Biochemist: The target is a MutT/nudix family protein from the TACK group: MSVLLDGGSGRYRVLVVKRVESSIDPWSGDWALPGGRMEATDPDLRATAVRETLEETGIDLRSSAEFMFELDFFSPTNAPWMHVKPFAYRLLRHVDVRLSRELSDYVWVYLDDLRESIDQSGRPEFRLAGGGRIWGMTARILLAVKERLGYR

The starting minibinder is: DKAEQIREIVRAILSMDGLEAEEFFDALLEQFREVAAGMSPEDVEAAMDSAFEEQGDYFDDNFIENLKKELRAQ

Here is the predicted structure of the unmutated complex.
């Protein structure tokens, strides 16, 4: 998956995308980071993150961004053999976001505006200004990105 | 214990956000099918219902109903 950052000098915003809402898809409407499954043509997970970002957002990380860092694997609590590896990129120029049909919205959120709260189950979440939330693995990844970049 | 494995798979599914589901749901369904194949349908249903009872109230009824339908199809 990709953590796409815009900005510098200590103030970054991150791109998050929203899935199209559907009454038959249990996870529809969630906010997430761009990303998806590795395909046989991908030489590594970083290549997967680049390809999925292009497919989902129209942003070509190879020409529009520079690689910053990778984080260690993240896993669901009860499925430690399942891995997501986040790759952070910083935009070098303005880009237009062109969502795939599976996505309904996007937002650039400043990392210092992501204020952690705790859900009813004791898990971290971020409340978005528009009323949505970021939770689960996405929230854990963004906490780690904030820590890596020196945010409180 | 196969019943506990079923409960753990259902708990993992119920703990996922949409990003985790996009990455892992099909793999968890495959694991569910493999474990369930060694169990009676009655035991599978009991293990599933136990896990859903633990956390089902947190989720919308349509979500739970659709997920149960998908798991039973395995």
């Amino acid at each position: 998956m990709s953590v796409l950052l815009d900005g510098g000098s200590g103030r970054y915003r991150v791109l998050v995308v929203k899935r199209v809402e559907s009454s038959i898809d249990p996870w529809s409407g969630d906010w997430a980071l761009p990303g998806g499954r590795m395909e046989a043509t991908d030489p590594d997970l970083r290549a997967t993150a680049v390809r999925e970002t292009l497919e989902e957002t129209g942003i070509d990380l190879r020409s529009s961004a520079e690689f910053m860092f990778e984080l260690d694997f993240f896993s669901p609590t009860n499925a430690p053999w399942m891995h997501v590896k986040p790759f952070a990129y910083r935009l070098l120029r303005h880009v237009d976001v062109r969502l795939s049909r599976e996505l309904s919205d996007y937002v650039w959120v400043y990392l210092d505006d992501l204020r952690e709260s705790i859900d009813q189950s004791g898990r971290p979440e971020f409340r978005l200004a528009g009323g949505g939330r970021i939770w689960g693995m996405t929230a854990r990844i963004l906490l780690a990105v904030k820590e890596r970049l020196g945010y409180r | 214990d196969k019943a506990e494995q079923i409960r753990e798979i259902v708990r993992a599914i119920l703990s996922m956000d949409g990003l985790e589901a996009e990455e892992f749901f099909d793999a968890l369904l495959e694991q569910f099918r493999e474990v369930a194949a060694g169990m009676s349908p009655e035991d599978v249903e009991a293990a599933m219902d136990s896990a859903f009872e633990e956390q089902g109230d947190y989720f919308d009824d349509n979500f739970i109903e659709n997920l149960k339908k998908e798991l039973r199809a395995q």

Structural biologist: All the structures and binding effects here are computed, not measured.

Biochemist: Would you expect D26E with F63I to help this binder engage the target?

Structural biologist: No, the pair is predicted to hinder engagement. D26E lengthens an acid in helix 2, and F63I removes an aromatic ring from helix 4. Neither design settles into a reliable pose, so contacts can't explain the loss. The start remains the running best.

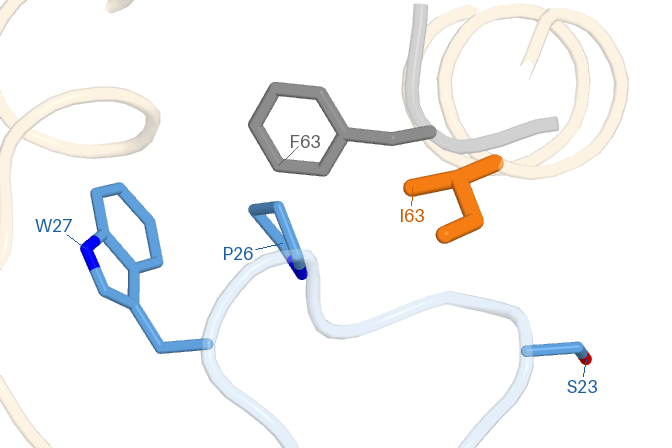
F63I near target Ser23, Pro26 and Trp27, with the old side chain gray, the new one orange and target residues blue. In every panel, a dashed line is a polar contact in that particular model; a bond that most other predictions lack is treated as absent in the text.

Biochemist: Does Q31M with Y58F weaken binding?

Structural biologist: Yes, in the prediction it does. Both mutations remove polar groups, one in helix 2 and one in a loop. The placement is still uncertain, leaving no contacts to interpret, and we keep the start.

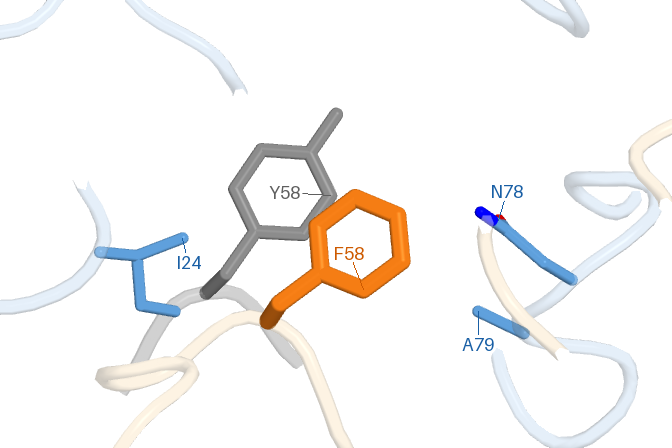
Y58F with target Ile24, Asn78 and Ala79, the old binder laid onto the new pose.

Biochemist: Pick the right word for binding with A12I and E23I: stronger or weaker?

Structural biologist: Stronger, by prediction, and a credible pose appears. Ile12 in helix 1 rests against target Asn78, Ala79 and Trp81, while Ile23 in helix 2 meets target Gly36, Arg37 and Val84. Branched hydrocarbon probably covers these patches better than a methyl or an acid, though I can't divide the credit. This becomes the running best.

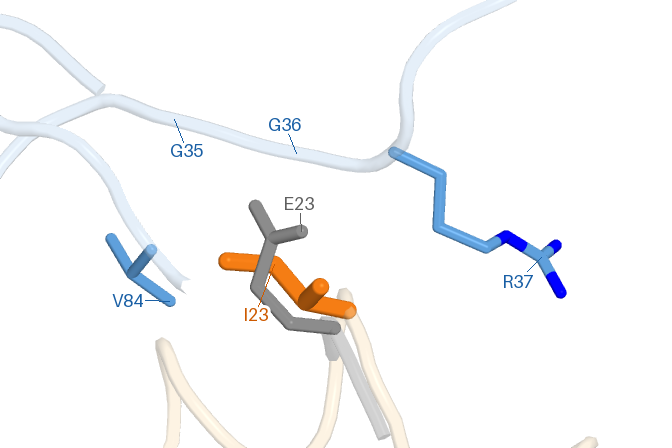
E23I beside target Gly35, Gly36, Arg37 and Val84.

Biochemist: Is F24Y with L67Y neutral as far as binding goes?

Structural biologist: No, it's predicted to be very detrimental, and the pose becomes unreliable. Binder Phe24 lay against target Pro76, Met82, His83 and Val84, whereas Leu67 in helix 4 only grazed target Pro26 and Trp27. A hydroxyl may be unwelcome in that largely nonpolar Phe24 site, but either tyrosine could be responsible. Both are dropped.

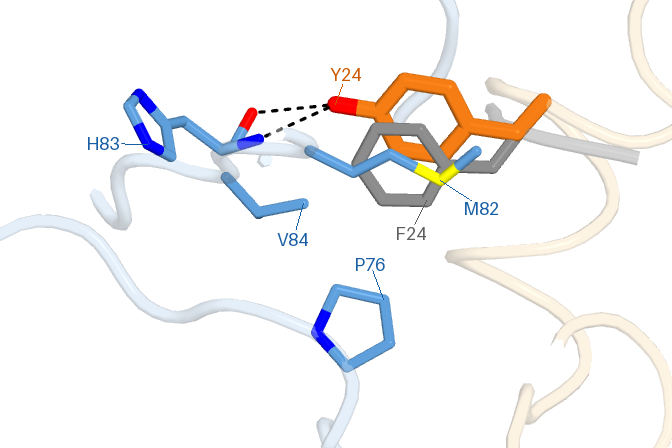
F24Y among target Pro76, Met82, His83 and Val84.

Biochemist: Would you expect S15I with E20W to help?

Structural biologist: No, they should hinder engagement severely. Binder Ser15 brushed target Thr77, Trp135 and Gly136, and Glu20 lay against target Met137, hydrogen bonding to its backbone. Tryptophan is much bulkier and can't accept that bond, which may contribute. No dependable pose survives, and we keep neither.

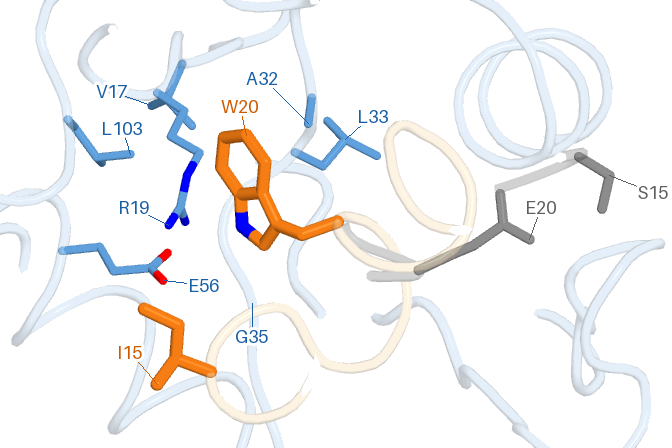
E20W and S15I with target Arg19, Ala32, Leu33 and Glu56.

Biochemist: Does E20W weaken binding when paired with L19Y?

Structural biologist: Yes, predicted binding falls, and the pose is again uncertain. Binder Leu19, in helix 2, had fitted against target Met1 and Gly35, where a tyrosine may be too large. Sharing E20W with the previous mutant casts suspicion on the tryptophan without isolating it. The running best stands.

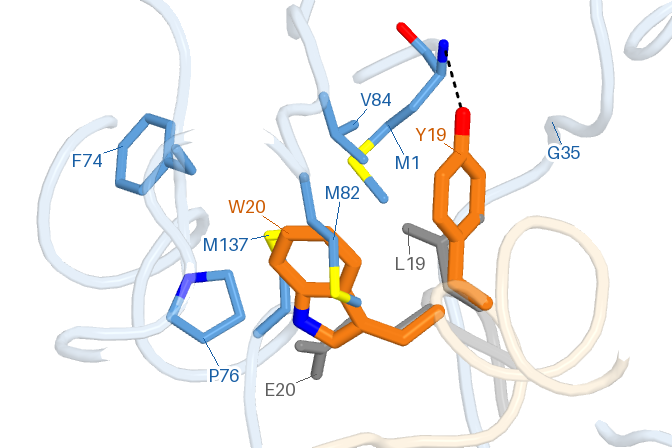
L19Y and E20W with target Met1, Gly35, Pro76 and Met137.

Biochemist: Stronger or weaker for D17V alone?

Structural biologist: Much weaker in the model, with no trustworthy pose. Asp17, in the binder loop before helix 2, lay against target Trp135 and Gly136 and hydrogen bonded to the backbone of Met137 and Thr138, and to the Thr138 side chain. Valine can't make those bonds. They apparently outweigh any repulsion from nearby target Asp30, so the aspartate stays.

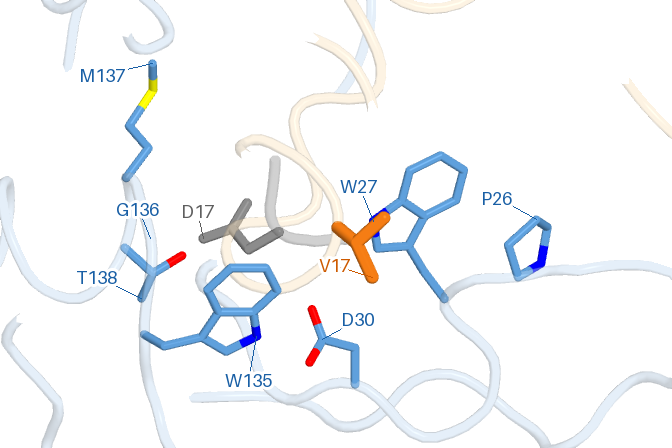
D17V laid onto the earlier pose, beside target Asp30, Trp135, Gly136, Met137 and Thr138.

Biochemist: Is E22G with F24N a neutral change?

Structural biologist: No, the predicted loss is large, and the binder has no clear placement. Glycine gives up binder Glu22's salt bridge to target Arg19 and tends to loosen helices. Asparagine puts a small polar group where the Phe24 ring covered target Pro76, Met82, His83 and Val84. Either could hurt, and neither is kept.

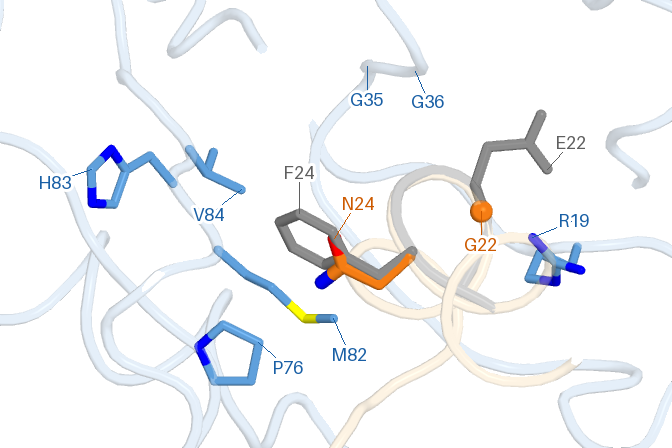
F24N and E22G laid onto the earlier pose, with target Arg19, Pro76, Met82 and Val84.

Biochemist: Would you expect S15E with Y58D to help?

Structural biologist: Yes, they should. Where serine made only glancing contact, binder Glu15 lies against target Thr77 and forms a salt bridge with Arg123. Binder Tyr58 leaned on target Gln120 and Ser121; Asp58 hydrogen bonds to Ser121 and also pairs with Arg123. Acids seem to suit this positively charged spot, though their separate effects are unknown. Binder Asn66 also picks up target Asp25. This is the new running best.

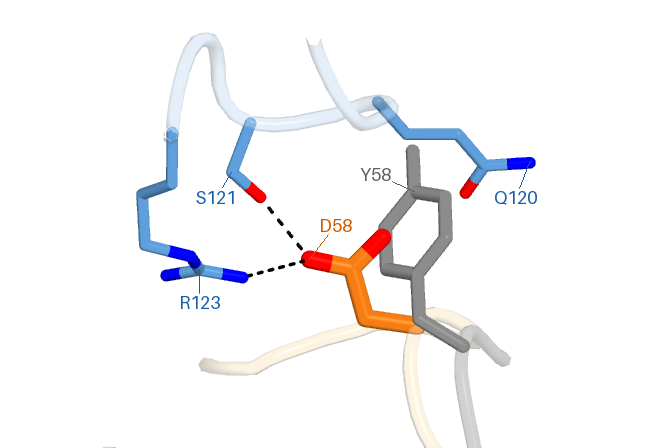
Y58D beside target Gln120, Ser121 and Arg123.

Biochemist: Does I23L with F63I weaken binding?

Structural biologist: Yes, as modelled. Binder Leu23 keeps target Gly36 and Val84 and adds Arg37. Binder Phe63 sat on target Pro26 and Trp27, but Ile63 shifts to Ile24, Asp25 and Pro26. Despite new contacts elsewhere, binder Glu15 loses its salt bridge and Glu20 its backbone hydrogen bond. Losing the ring against Trp27 may matter, though F63I is never tried alone. We discard both.

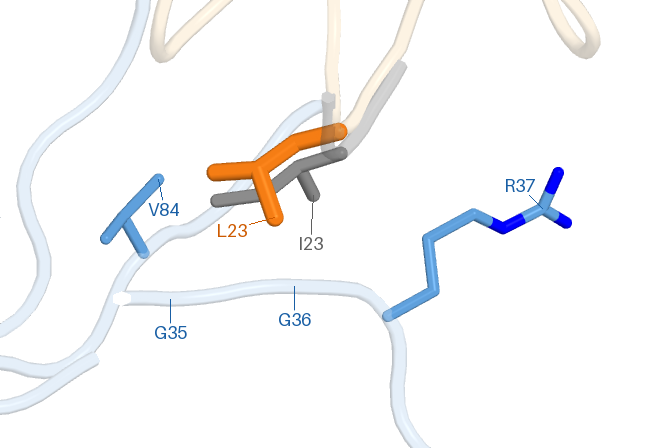
I23L beside target Gly35, Gly36, Arg37 and Val84.

Biochemist: Which word fits G18A, stronger or weaker?

Structural biologist: Stronger, according to the prediction. Gly18, at the start of binder helix 2, made a backbone hydrogen bond to target Asp30. Alanine instead tucks against target Arg19 and Trp27. The methyl probably fills a small gap and may steady the helix, enough to offset binder Glu20 losing its bond to target Met137. Ala18 joins the running best.

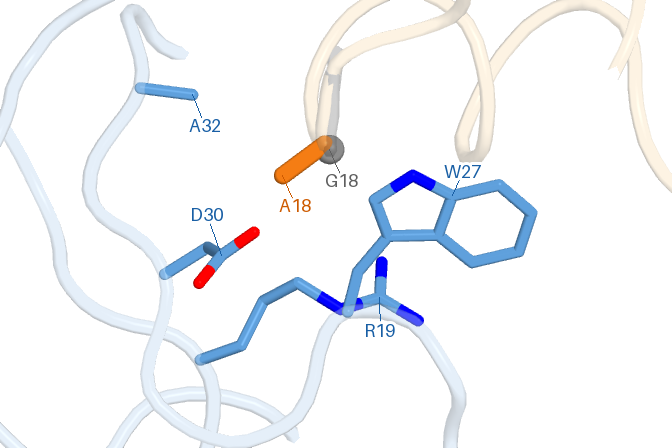
G18A with target Arg19, Trp27, Asp30 and Ala32.

Biochemist: Is A18F neutral for binding?

Structural biologist: No, it's predicted to be detrimental. The ring keeps target Arg19 and reaches Asp30, Ala32 and Leu103, but gives up Trp27. I infer that this site has room for a methyl, while a ring must point elsewhere. Touching more residues needn't mean fitting better, and alanine stays.

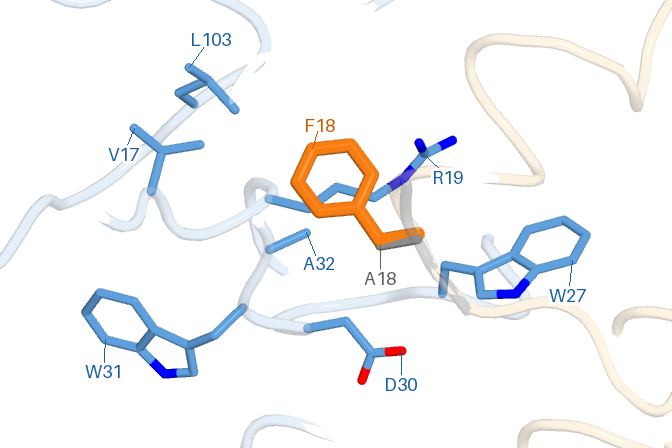
A18F among target Arg19, Trp27, Asp30, Ala32 and Leu103.

Biochemist: Would you expect E22Q with F24M to aid engagement?

Structural biologist: No, they should hinder it greatly, and the pose becomes doubtful. Glutamine removes a charge that paired with target Arg19 but also sat close to target Glu56. Methionine remains nonpolar, yet lacks the flat ring that covered target Pro76, Met82 and Val84. Every mutant replacing binder Phe24 has lost its pose, although each carried another mutation. We keep neither.

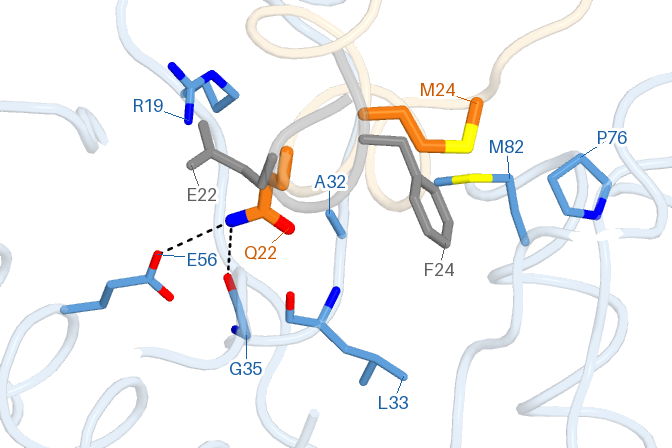
E22Q and F24M with target Arg19, Glu56, Pro76 and Met82.

Biochemist: Does E22Y with L67W weaken binding?

Structural biologist: Yes, the computed drop is large. Binder Tyr22 trades the Arg19 salt bridge for contact with target Gly35 and Gly36 and a hydrogen bond to Glu102. Binder Trp67 reaches target Trp27 as well as Pro26, where leucine sat. Meanwhile binder Ile13 and Phe63 both lose Trp27, so the added bulk may displace useful packing. The running best is unchanged.

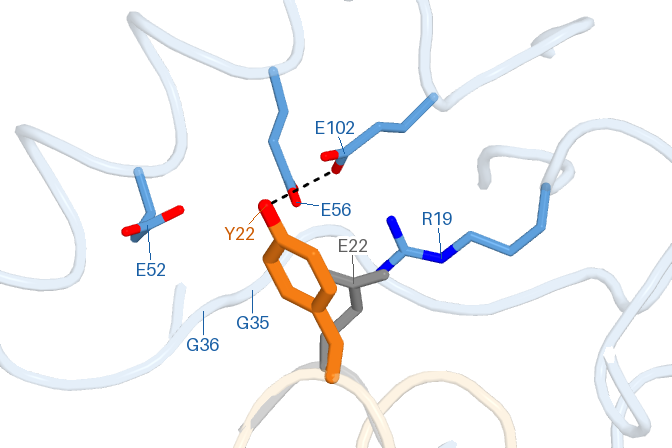
E22Y with target Arg19, Gly35, Gly36, Glu56 and Glu102.

Biochemist: Stronger or weaker with E22T and E70V?

Structural biologist: Predicted to be stronger. Binder Thr22 holds target Arg19 through a hydrogen bond, without placing a negative charge near target Glu56. That plausibly helps, and shows the salt bridge is dispensable. In helix 4, Glu70 just skimmed target Ile24, and Val70 lightly touches Ile24 and Pro26, so it may contribute too. Binder Asn66 no longer rests on target Asp25. Both mutations enter the running best.

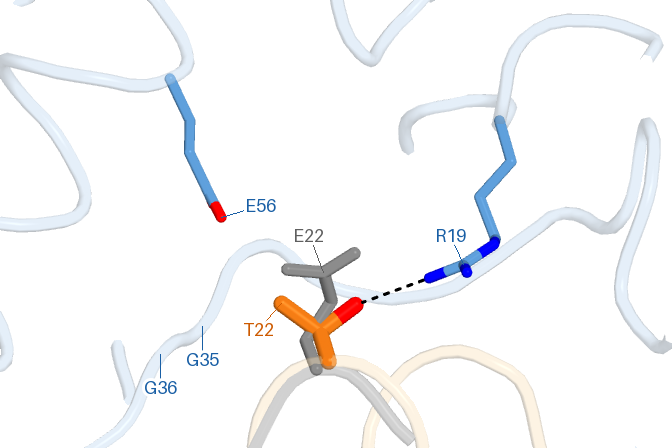
E22T with target Arg19, Gly35, Gly36 and Glu56.

Biochemist: Is A21D with D58R a neutral change?

Structural biologist: No, it's expected to be very harmful, leaving no convincing pose. Binder Ala21 sat against target Trp27, where an acid would probably be costly to bury. Binder Asp58 hydrogen bonded to target Ser121, and arginine there could be repelled by Arg123. I can't separate the two, and both are dropped.

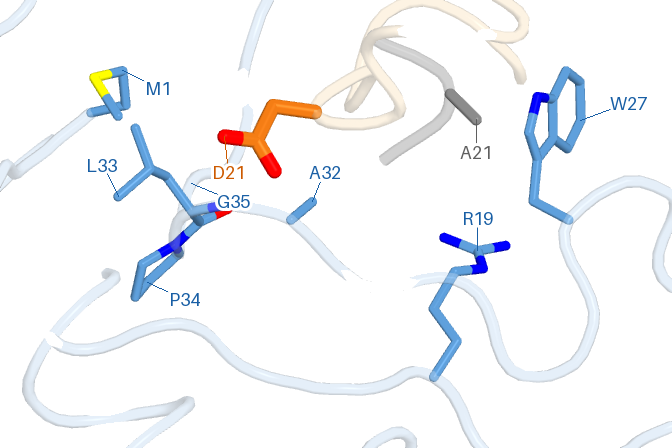
A21D laid onto the earlier pose, with target Arg19, Trp27, Ala32 and Pro34.

Biochemist: Would you expect I13V with M16V to help?

Structural biologist: No, they should hinder engagement considerably. Both valines still touch target Trp27, and binder residue 16 keeps its backbone hydrogen bond to it. However, binder Glu15 leaves target Arg123 for Pro76 and the Thr77 backbone, Leu19 loses target Met137, and Glu20 loses Pro76. Shorter side chains may seat the binder differently, though the contacts only partly explain so large a loss. Ile13 and Met16 stay.

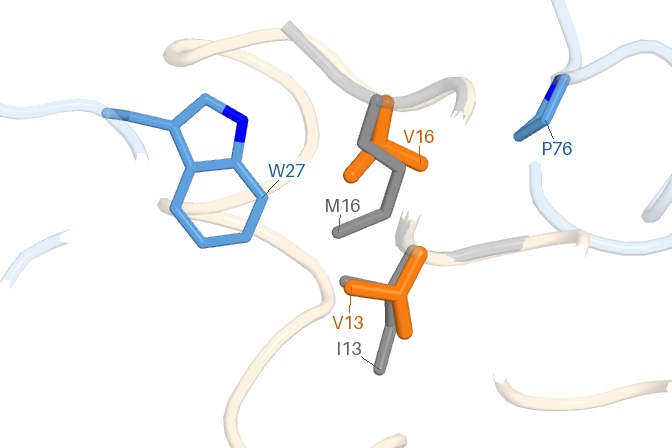
M16V and I13V with target Trp27 and Pro76.

Biochemist: Does F32Y weaken binding?

Structural biologist: No, predicted binding looks about the same. Neither ring at this helix 2 position makes lasting contact with the target, which probably explains the tolerance. Binder Leu19 loses target Gly35 without evident cost. We retain the running best.

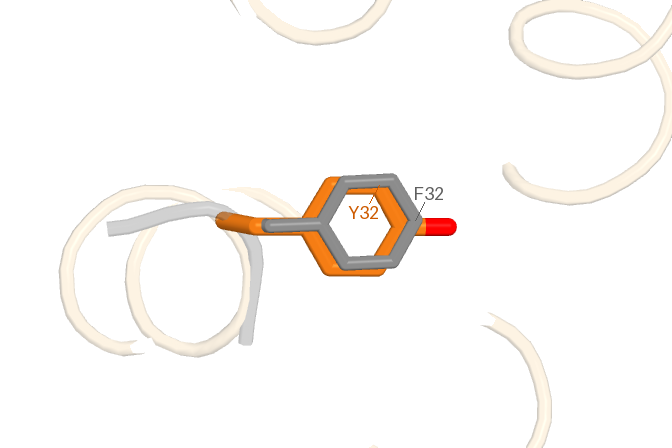
F32Y, with no target residue close enough to be drawn.

Biochemist: Stronger or weaker for E20V with I23Q?

Structural biologist: Weaker, the model suggests. Binder Val20 keeps target Met137 but loses Pro76, while Gln23 keeps target Gly36 but loses Val84, plausibly because an amide suits that nonpolar surface poorly. Binder Leu19 also loses target Gly35 and Met137, and Glu15 its salt bridge. Neither mutation is isolated, and neither is kept.

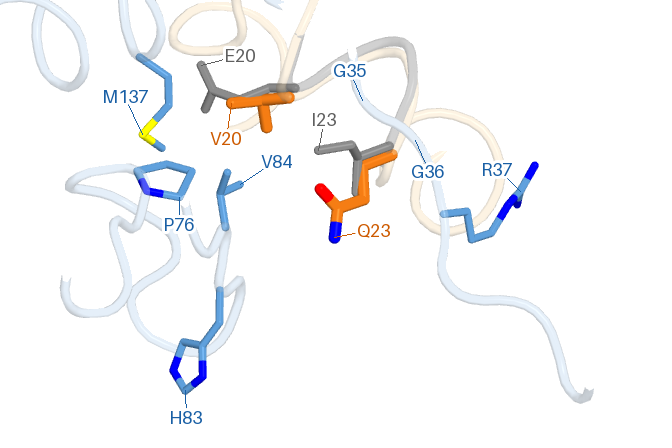
I23Q and E20V with target Gly36, Pro76, Val84 and Met137.

Biochemist: Which design comes out best overall?

Structural biologist: The one carrying A12I, S15E, G18A, E22T, E23I, Y58D and E70V, which has a confidently modelled interface and far better predicted binding than the start: DKAEQIREIVRIILEMDALEATIFFDALLEQFREVAAGMSPEDVEAAMDSAFEEQGDDFDDNFIENLKKVLRAQ

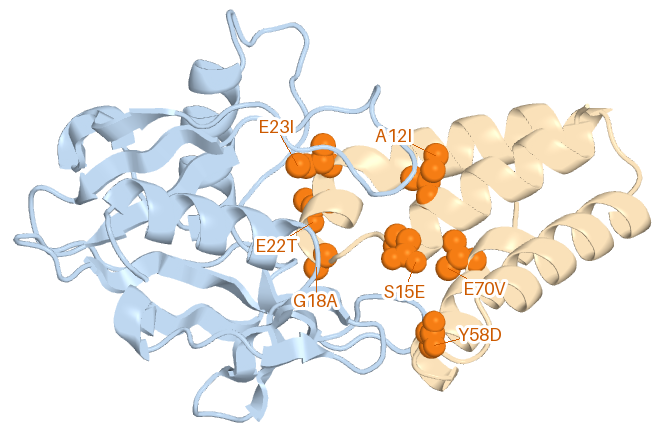
The final complex, with the target pale blue, the binder pale orange and side chains that differ from the start as orange spheres.

Biochemist: What does this target want from a binder?

Structural biologist: The predictions favor close nonpolar packing around target Trp27, supplied by binder Ile13, Met16, Ala18, Ala21, Phe25 and Phe63, with Leu67 on neighboring Pro26. They also favor branched hydrocarbon at binder positions 12 and 23, against target Trp81 and Val84 respectively, leucine at 19, and phenylalanine at 24 over target Pro76, Met82 and Val84.

Polar groups do well where they have partners: binder Asp17 at target Met137 and Thr138, Glu15 at Arg123, Asp58 at Ser121, and the small, neutral Thr22 at Arg19. Binder Glu20 is best left lying against target Pro76 and Met137.

The clearest things to avoid are losing the Asp17 hydrogen bonds and putting a large ring at 18. With less certainty, because the mutations came in pairs, the predictions also disfavor replacing Phe24 or Phe63, shortening 13 and 16, large aromatics at 19, 20, 22 or 67, an acid at 21, a polar side chain at 23 and a positive charge at 58.